# Reading an Antibody Interface on TonB, One Mutation at a Time

The target is energy transducer TonB from Desulfovibrio, possibly a single domain of it. Every structure and binding outcome here is computed; none has been measured in a lab. Residues are numbered sequentially along each chain.

Target sequence: MENYIHNFMETVRQYWAFASPQGESMACTIDVDVSPDGEIVAYKLIKSSGNKYFDNSALNALVRTQRSGVRLPPPEPLPKGLTIIFNLPKSSRR
Starting antibody, heavy and light chains: VH: EVQLVESGGGLVQPGGSLRLSCAASGFIFHLYEMHWVRQAPGKGLEWVGAIRIIIGFINYADSVKGRFTISADTSKNTAYLQMNSLRAEDTAVYYCARDADPEDILVMAYWGQGTLVTVSS VL: DIQMTQSPSSLSASVGDRVTITCRASQVIGDALAWYQQKPGKAPKLLIYAASSLQSGVPSRFSGSGSGTDFTLTISSLQPEDFATYYCQQNEYYPDTFGQGTKVEIK

Folding the sequences together gives this model.
């Protein structure tokens, strides 16, 4: 399960882009429903970053992953879905 | 083609309740963020809260949190503002508004006509 | 919360005048700044988004400029239908916040 979550996030991150106006760190939390076939079927913003464009960038990364046709089947059923933290560290990060 | 129509305003006593409705047409309702914005008589605009159904997101201004509840019924293309424990400072015209698009232009481009809520003894 | 401060609070102008309204954000908001026009008894109407992008159907005499914290709305040649109240609004961060308004009146 931990390896699956890591691979899921790496795949989604390929479609994720955002730059903050102040270079500050931010995070949002999204619950994601994944079908047994590995399709993203629903998403819910559980915790906002406080930045509208950051939150929307995270949603768009999930939407673009779904539209790409990539399937990431979970190793076991996820009846409660998957909780994803989209995290942007400060711009000085290397 | 995009239309937003508010209703449910009226006169209410302090501590009372009202439910406002925003009937929407001309777009795919659940894709867009819908906002409530109010304007007290002779005053400026104040954001009250927003809902975006597709991601299950609802957010409120601190001034109304715990007293107001935003909801929606996608089968009726209608957003709601349930206002409880009303105070005199809640007296305002209440507008609903929709963002320009769901992805790039997150700015309130479409507005209803407003509905007046008066909180007075 | 990000406070938006408009200047001036009101102004008097004649048809044909160039009108400039300023807006300052208490924090950096990039270009996430909108301008609205509101006439008495009517809902606000979006004029400018993203600091400088003209909304569809809005006359080209309206223009916006600025980024970061300092923004300007310009009406190049004031028309009779432009006498209204103008609001700026930031939309980068929750909660959305508006300036207090600038009333443009006929001289």
């Amino acid at each position: 399960m931990e390896n699956y979550i890591h691979n899921f996030m790496e795949t989604v991150r390929q479609y994720w882009a955002f730059a903050s106006p102040q270079g500050e760190s931010m995070a949002c939390t999204i619950d994601v429903d994944v079908s047994p076939d590995g399709e993203i079927v629903a998403y819910k913003l559980i915790k906002s970053s406080g930045n509208k464009y950051f939150d929307n960038s995270a949603l768009n990364a999930l939407v673009r992953t779904q539209r790409s046709g990539v399937r990431l089947p979970p190793p076991e059923p996820l009846p409660k879905g998957l909780t994803i933290i989209f995290n942007l560290p400060k711009s000085s990060r290397r | 083609e995009v239309q937003l129509v508010e209703s449910g305003g009226g006169l209410v006593q302090p501590g009372g309740s009202l439910r406002l409705s925003c009937a929407a047409s001309g777009f795919i309702f659940h894709l867009y963020e819908m906002h409530w914005v109010r304007q007290a008589p002779g005053k400026g605009l104040e954001w009250v809260g927003a809902i975006r159904i597709i991601i299950g997101f609802i957010n409120y201004a601190d001034s109304v949190k715990g007293r107001f509840t935003i909801s929606a019924d996608t089968s009726k293309n209608t957003a709601y503002l349930q206002m409880n424990s009303l105070r005199a400072e809640d007296t305002a015209v209440y507008y609903c508004a929709r963002d320009a698009d769901p992805e790039d232009i997150l700015v309130m481009a479409y507005w209803g006509q407003g509905t007046l809520v008066t909180v007075s003894s | 919360d990000i406070q938006m401060t408009q200047s001036p609070s009101s102004l008097s102008a004649s048809v044909g005048d160039r009108v400039t309204i300023t807006c300052r954000a208490s924090q950096v908001i990039g270009d996430a700044l909108a301008w609205y026009q509101q006439k008495p008894g009517k809902a606000p109407k979006l004029l400018i988004y993203a600091a400088s992008s003209l909304q569809s159907g809005v006359p080209s005499r309206f223009s916006g400029s600025g980024s970061g914290t300092d923004f300007t709305l310009t009406i190049s040649s004031l028309q009779p239908e432009d006498f209204a109240t103008y609001y700026c609004q930031q939309n980068e961060y929750y909660p959305d916040t508006f300036g207090q308004g600038t009333k443009v009146e006929i001289k």

## The light-chain CDR-L3 loop

Problem: How should the light-chain E92L variant be ranked against the parent sequence in binding the target?

Solution: Below it, by prediction. In the parent sequence, E92 lies against target P21 and N51, hydrogen-bonds to N51 and pairs backbone to backbone with target K52. The model finds no reliable placement for L92. Leucine gives up the negative charge, which probably matters this close to a lysine. E92 stays.

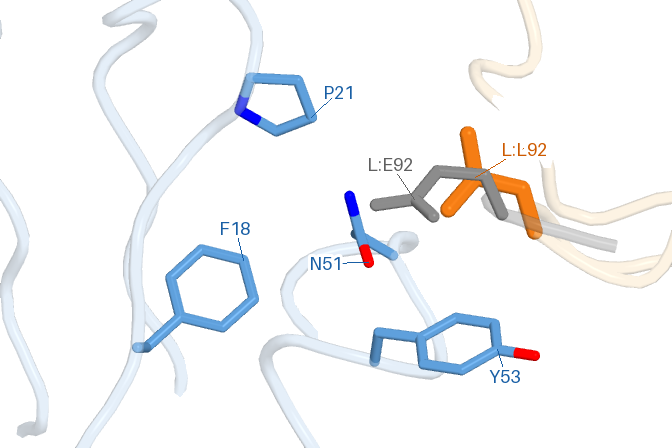
Light-chain E92L beside target F18, P21, N51 and Y53, with the old side chain in gray, the new one in orange and the target in blue. These views use one predicted model apiece and draw its polar contacts as dashes; a bond that most other predictions lack is treated as absent in the text.

Problem: How would light-chain Y93R change the interaction with the target?

Solution: It is predicted to weaken it. Y93 hydrogen-bonds to target Q22 and E24 and rests on N51. R93 forms a salt bridge with E24, but the contacts with Q22 and N51 go, as do light-chain V28's with P21 and Q22. One new charge pair probably doesn't replace the aromatic ring. Y93 stays.

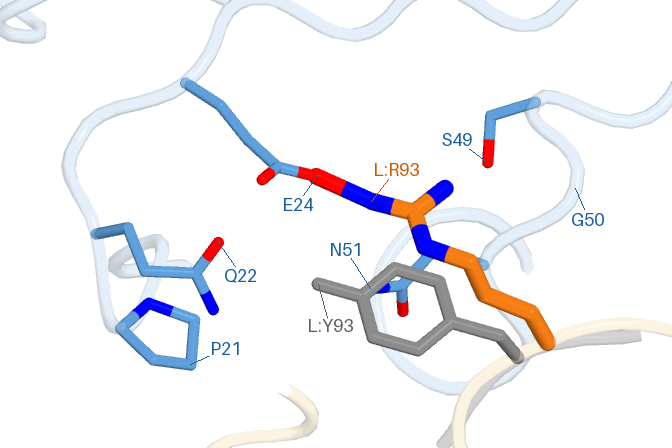
Light-chain Y93R near target P21, Q22, E24, S49, G50 and N51.

Problem: If you tried light-chain Y93T in the binder, what outcome for binding would you anticipate?

Solution: A large decline, according to the model. The same tyrosine is replaced, this time by a small side chain whose position can't be predicted with confidence. Threonine keeps a hydroxyl but has no ring and far less surface, which likely leaves N51 poorly covered. The parent sequence is unchanged.

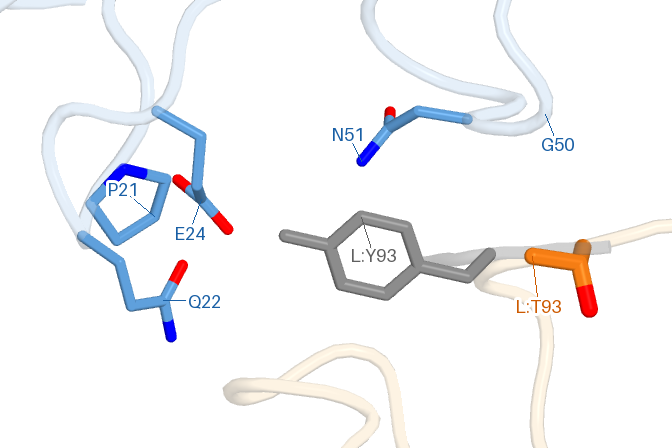
Light-chain Y93T near target P21, Q22, E24, G50 and N51.

Problem: How should the light-chain Y94W, D96E variant be ranked against the parent sequence?

Solution: Above it, by prediction, so both mutations carry forward. Position 94 keeps its backbone pairing with target G50 and its contacts with G50 and K52, while position 96 keeps its salt bridge with K52. The new contacts are on the heavy chain: E33 and D99 now form salt bridges with target K52, and L106 adds a backbone hydrogen bond to it. Glutamate's extra length may suit that lysine, but the two mutations came together and can't be credited separately.

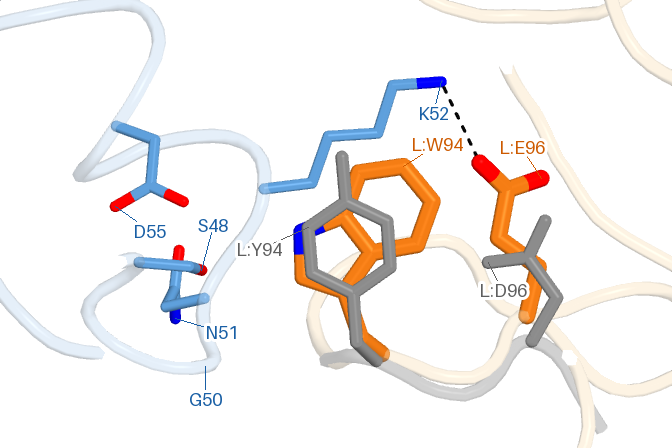
Light-chain Y94W and D96E near target S48, G50, N51, K52 and D55.

## CDR-H2, CDR-H3 and their light-chain neighbours

Problem: How would heavy-chain R52K, in CDR-H2, change the interaction with the target?

Solution: It is predicted to strengthen it, and K52 joins the parent sequence. Arginine and lysine both hydrogen-bond to target N56. Around the new residue, heavy-chain I54 reaches target Y43, D104 forms a salt bridge with R64, and light-chain W94 touches N51; heavy-chain E103 loses its backbone hydrogen bond to N56. Lysine keeps the positive charge in a slimmer side chain, which may let the neighbours settle.

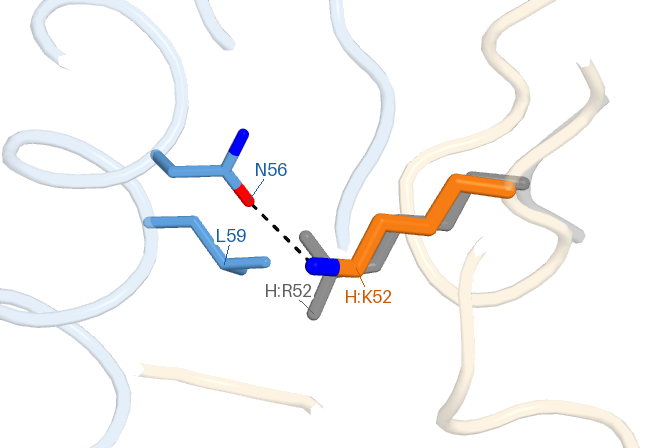
Heavy-chain R52K near target N56 and L59.

Problem: If you tried light-chain N91Q and W94H together, what outcome for binding would you anticipate?

Solution: A large decline, by prediction. N91 hydrogen-bonds to target Y53 and lies against it; W94 covers G50, N51 and K52. Neither replacement is placed with any certainty. Glutamine is longer than asparagine and histidine smaller than tryptophan, so either change could disturb the fit, and this candidate can't say which does. Both original residues stay.

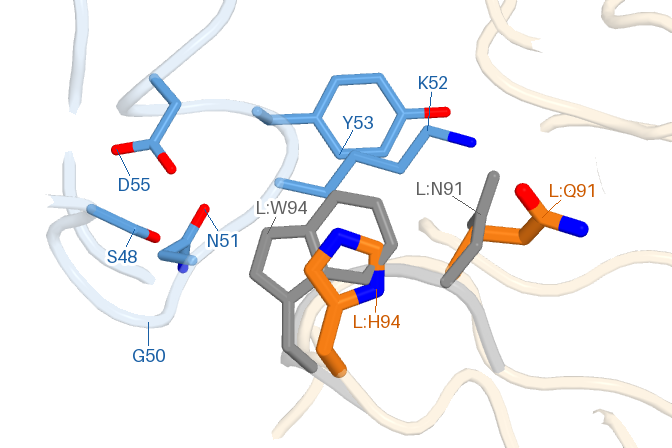
Light-chain W94H and N91Q, laid onto the earlier design's pose, near target S48, G50, N51, K52, Y53 and D55.

Problem: How should the heavy-chain L106I variant, in CDR-H3, be ranked against the parent sequence?

Solution: Far below it in the model. L106 nestles against target K52, Y53 and N56, and its backbone hydrogen-bonds to K52. I106 holds no lasting contact, and nearby heavy-chain K52 and I54 lose theirs with N56 and Y43. Both side chains are greasy and equal in size, so the difference is probably one of shape. L106 stays.

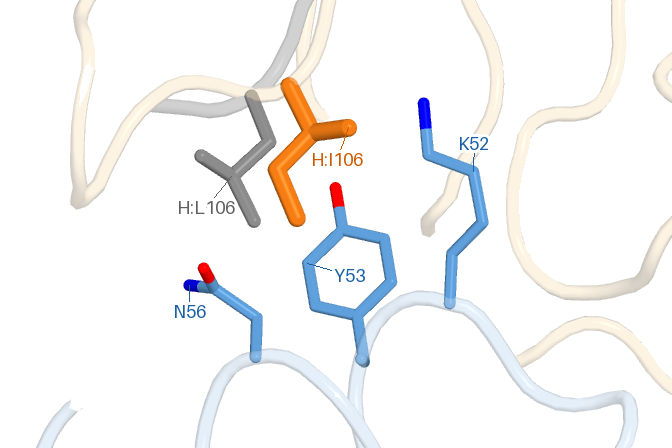
Heavy-chain L106I near target K52, Y53 and N56.

Problem: How would light-chain E92H change the interaction with the target?

Solution: It is predicted to weaken it greatly. E92 still touches P21 and N51 and pairs with target K52, whereas H92 has no dependable position. Histidine is polar, unlike the leucine tried here earlier, but it too lacks glutamate's negative charge, which is the likelier common cause. E92 stays.

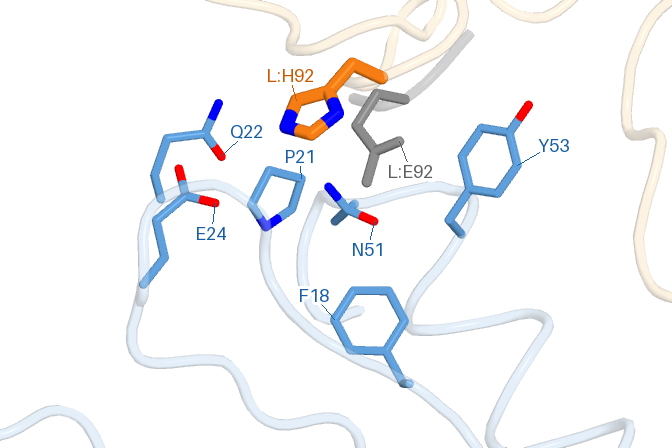
Light-chain E92H near target F18, P21, Q22, E24, N51 and Y53.

Problem: If you tried heavy-chain D104K with light-chain Y93N, what outcome for binding would you anticipate?

Solution: A large decline, by prediction. D104 forms a salt bridge with target R64, and Y93 serves Q22, E24 and N51. The model is unsure where either new side chain goes. Lysine would set positive charge against positive R64, a likely penalty, but the loss of the tyrosine ring may contribute as much. Neither mutation is kept.

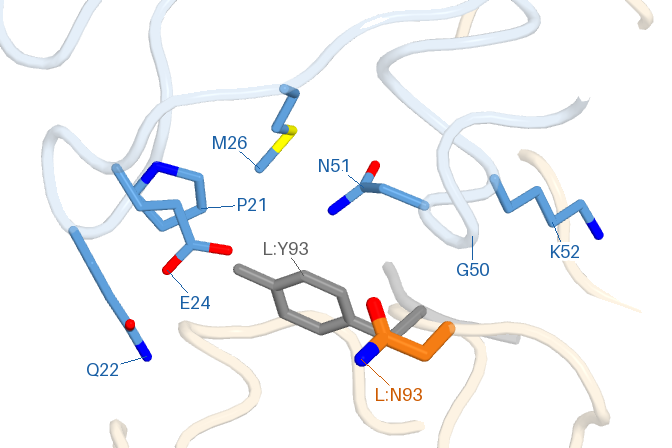
Light-chain Y93N near target P21, Q22, E24, M26, G50, N51 and K52.

## Around target K52, Y53 and N56

Problem: How should the light-chain N91D variant be ranked against the parent sequence?

Solution: About level with it, by prediction. D91 makes the same hydrogen bond to target Y53 and the same contact with its side chain. Elsewhere the changes go both ways: heavy-chain P102 and E103 gain backbone hydrogen bonds to N56, while D99 and D104 lose salt bridges with K52 and R64. Aspartate is nearly asparagine's size, which may be why it fits. With no gain, N91 stays in the parent sequence.

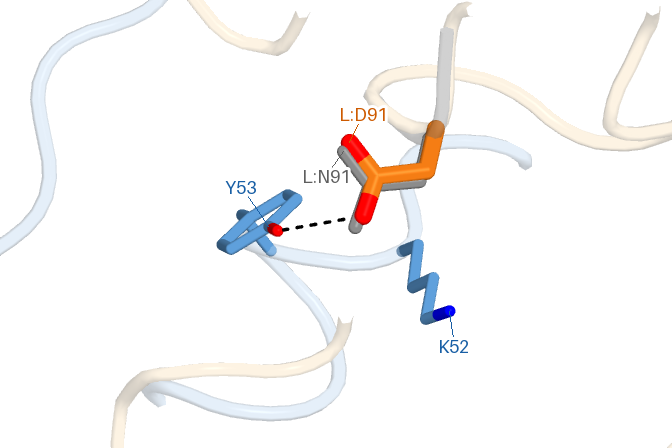
Light-chain N91D near target K52 and Y53.

Problem: How would heavy-chain I54Y change the interaction with the target?

Solution: It is predicted to weaken it greatly, even though Y54 still touches target Y43 as I54 does. The losses lie nearby: heavy-chain K52 drops its hydrogen bond to N56, and E103 its contacts with N60. Tyrosine is much bulkier than isoleucine and may push its surroundings out of place. I54 stays.

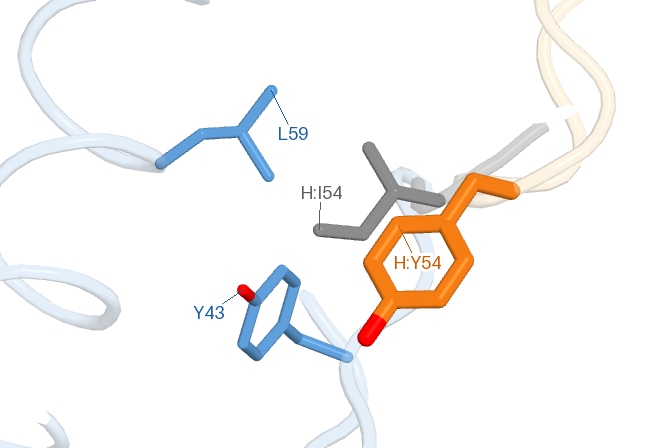
Heavy-chain I54Y near target Y43 and L59.

Problem: If you tried light-chain E96D in the binder, what outcome for binding would you anticipate?

Solution: A large decline in the model. This returns position 96 to its starting residue while W94 remains. D96 still forms a salt bridge with target K52, but heavy-chain D99 loses its own, L106 loses its backbone hydrogen bond to K52, and D104 lets go of R64. The charge is the same, so the shorter reach is the likely handicap. E96 stays.

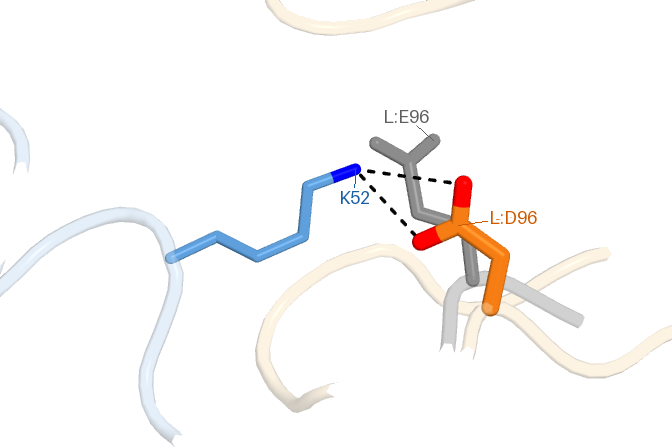
Light-chain E96D beside target K52.

Problem: How should the heavy-chain K52S variant be ranked against the parent sequence?

Solution: Far below it, by prediction. Heavy-chain K52 hydrogen-bonds to target N56; S52 makes no stable contact. The D104 salt bridge with R64 disappears too, although E103 gains a backbone hydrogen bond to N56. Serine is short and uncharged, and probably can't span the gap. K52 stays.

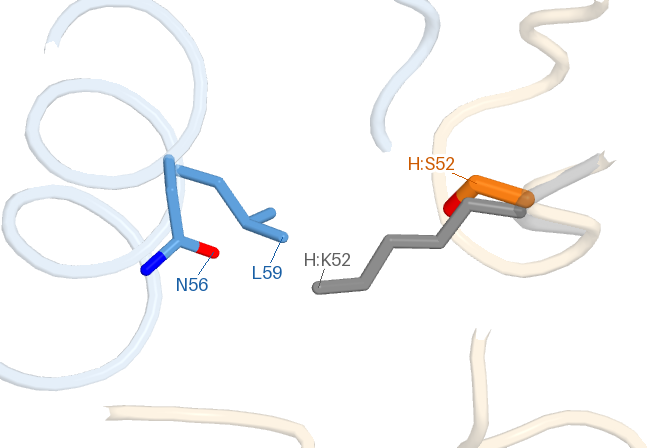
Heavy-chain K52S near target N56 and L59.

## CDR-L1, CDR-H1 and CDR-L3

Problem: How would light-chain I29M and W94H together change the interaction with the target?

Solution: They likely wouldn't change it, according to the model. In CDR-L1, I29 only grazes target P21, and M29 only grazes Q22. H94 keeps W94's contacts with G50 and K52 but not N51. Several light-chain contacts with P21 and Y53 also vanish, so the contacts don't explain the level ranking. I29 and W94 remain in the parent sequence.

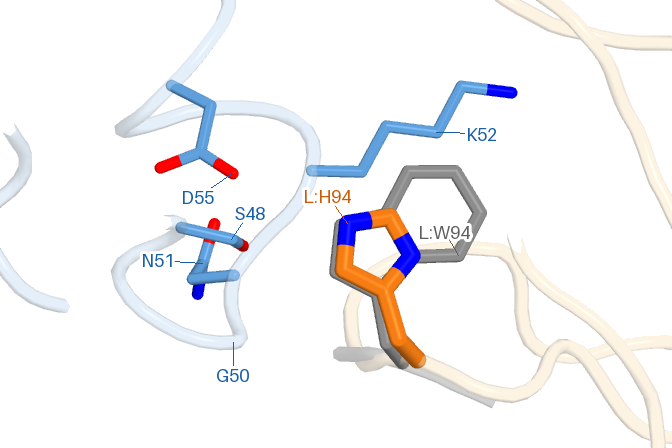
Light-chain W94H near target S48, G50, N51, K52 and D55.

Problem: If you tried heavy-chain D99E with light-chain Y93T, what outcome for binding would you anticipate?

Solution: A decline, by prediction. D99 forms a salt bridge with target K52, which the longer E99 doesn't hold. T93 merely brushes G50, where Y93 engages Q22, E24 and N51. Losing the ring again probably hurts, but the share due to D99E is unknown. Both original residues stay.

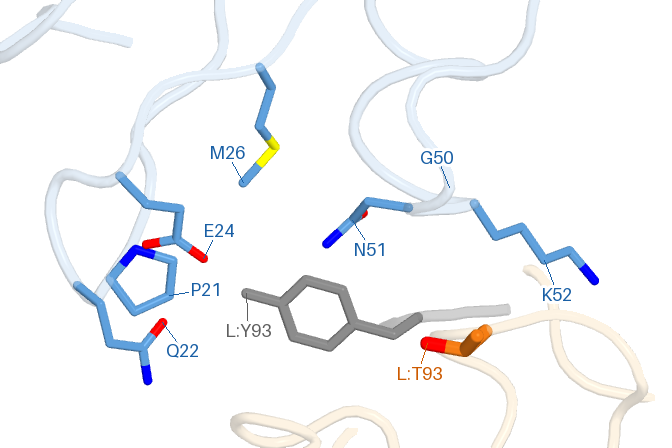
Light-chain Y93T near target P21, Q22, E24, M26, G50, N51 and K52.

Problem: How should the heavy-chain E33Y, I53S variant be ranked against the parent sequence?

Solution: Above it, by prediction, and both mutations carry forward. In CDR-H1, E33 forms a salt bridge with target K52; Y33 lies against that lysine instead. Position 53, in CDR-H2, has no lasting target contact before or after. P102 and E103 gain backbone hydrogen bonds to N56. With D99 and light-chain E96 already supplying negative charge, a broad ring may serve K52 better than a third acid, though I53S can't be ruled out as a contributor.

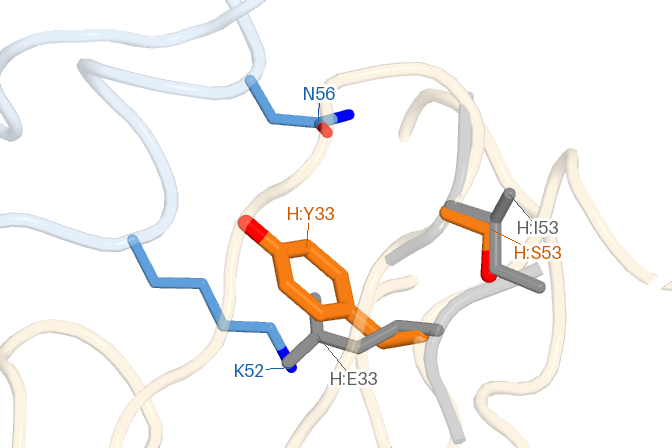
Heavy-chain E33Y and I53S near target K52 and N56.

Problem: How would heavy-chain Y33D with light-chain Y93L change the interaction with the target?

Solution: It is predicted to weaken it greatly. Y33 covers target K52, and Y93 bonds to Q22 and E24 and rests on N51. Neither D33 nor L93 can be located reliably. Both mutations remove an aromatic ring, a plausible shared cause, but their effects can't be separated. Both tyrosines stay.

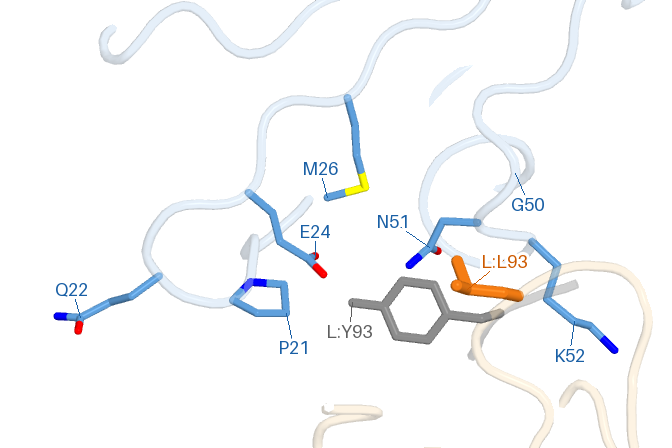
Light-chain Y93L near target P21, Q22, E24, M26, G50, N51 and K52.

Problem: If you tried light-chain G30P, in CDR-L1, what outcome for binding would you anticipate?

Solution: A decline, by prediction. G30 hardly meets target P21, while P30 sits firmly against it. Yet V28 loses its contacts with P21 and Q22, and Y93 loses its hydrogen bond to Q22. Proline is bulkier and stiffer than glycine, which may shift the loop. G30 stays.

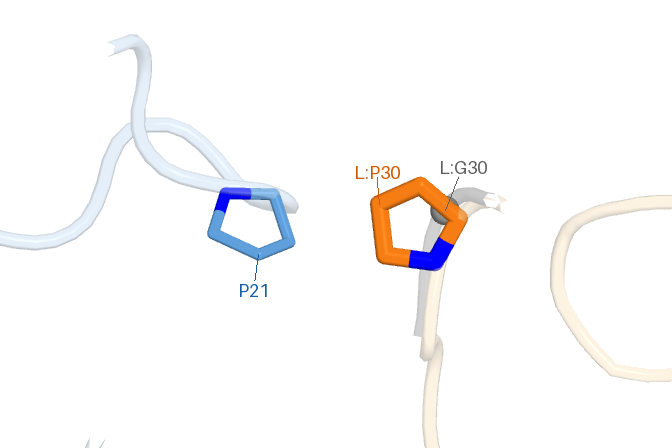
Light-chain G30P beside target P21.

## The best design

The overall best is the parent sequence carrying heavy-chain E33Y, R52K and I53S with light-chain Y94W and D96E. It is predicted to bind far better than the starting antibody.

Final antibody, heavy and light chains: VH: EVQLVESGGGLVQPGGSLRLSCAASGFIFHLYYMHWVRQAPGKGLEWVGAIKSIIGFINYADSVKGRFTISADTSKNTAYLQMNSLRAEDTAVYYCARDADPEDILVMAYWGQGTLVTVSS VL: DIQMTQSPSSLSASVGDRVTITCRASQVIGDALAWYQQKPGKAPKLLIYAASSLQSGVPSRFSGSGSGTDFTLTISSLQPEDFATYYCQQNEYWPETFGQGTKVEIK

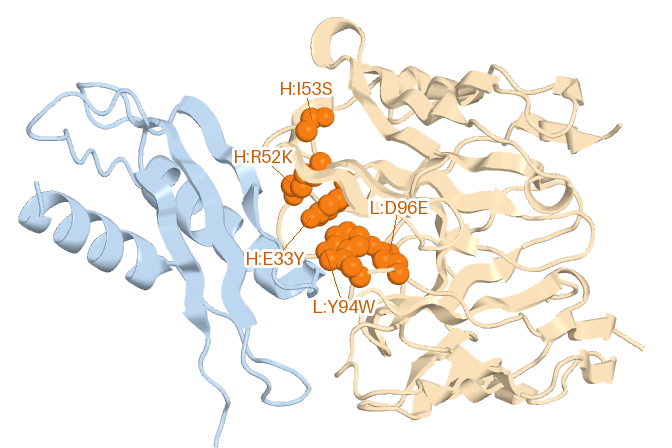
The whole final complex, with the target in pale blue, the binder in pale orange and the side chains that differ from the start as orange spheres.

## What this target wants from a binder

The predictions favor surrounding target K52 with acids and an aromatic ring. Light-chain position 96 wants glutamate, since the shorter aspartate costs a great deal. Heavy-chain D99 and Y33 appear to help, though each was tested only alongside another mutation.

Light-chain Y93 is the clearest anchor, over Q22, E24 and N51. Arginine and threonine each fail to replace it in the model, and asparagine and leucine fare no better in paired mutations. Next to it, E92 should keep its negative charge. Position 91 accepts asparagine or aspartate; glutamine is doubtful, having been tried only with W94H. Position 94 seems more forgiving, as histidine held level in one pairing.

On the heavy chain, position 52 wants a long, positively charged side chain reaching N56, with lysine favored over arginine and serine a poor choice. I54 and L106 want their exact greasy shapes: avoid extra bulk at the first and isoleucine at the second. An acid at 104 suits R64, and a positive charge there looks risky. In CDR-L1, avoid stiffening position 30 with proline.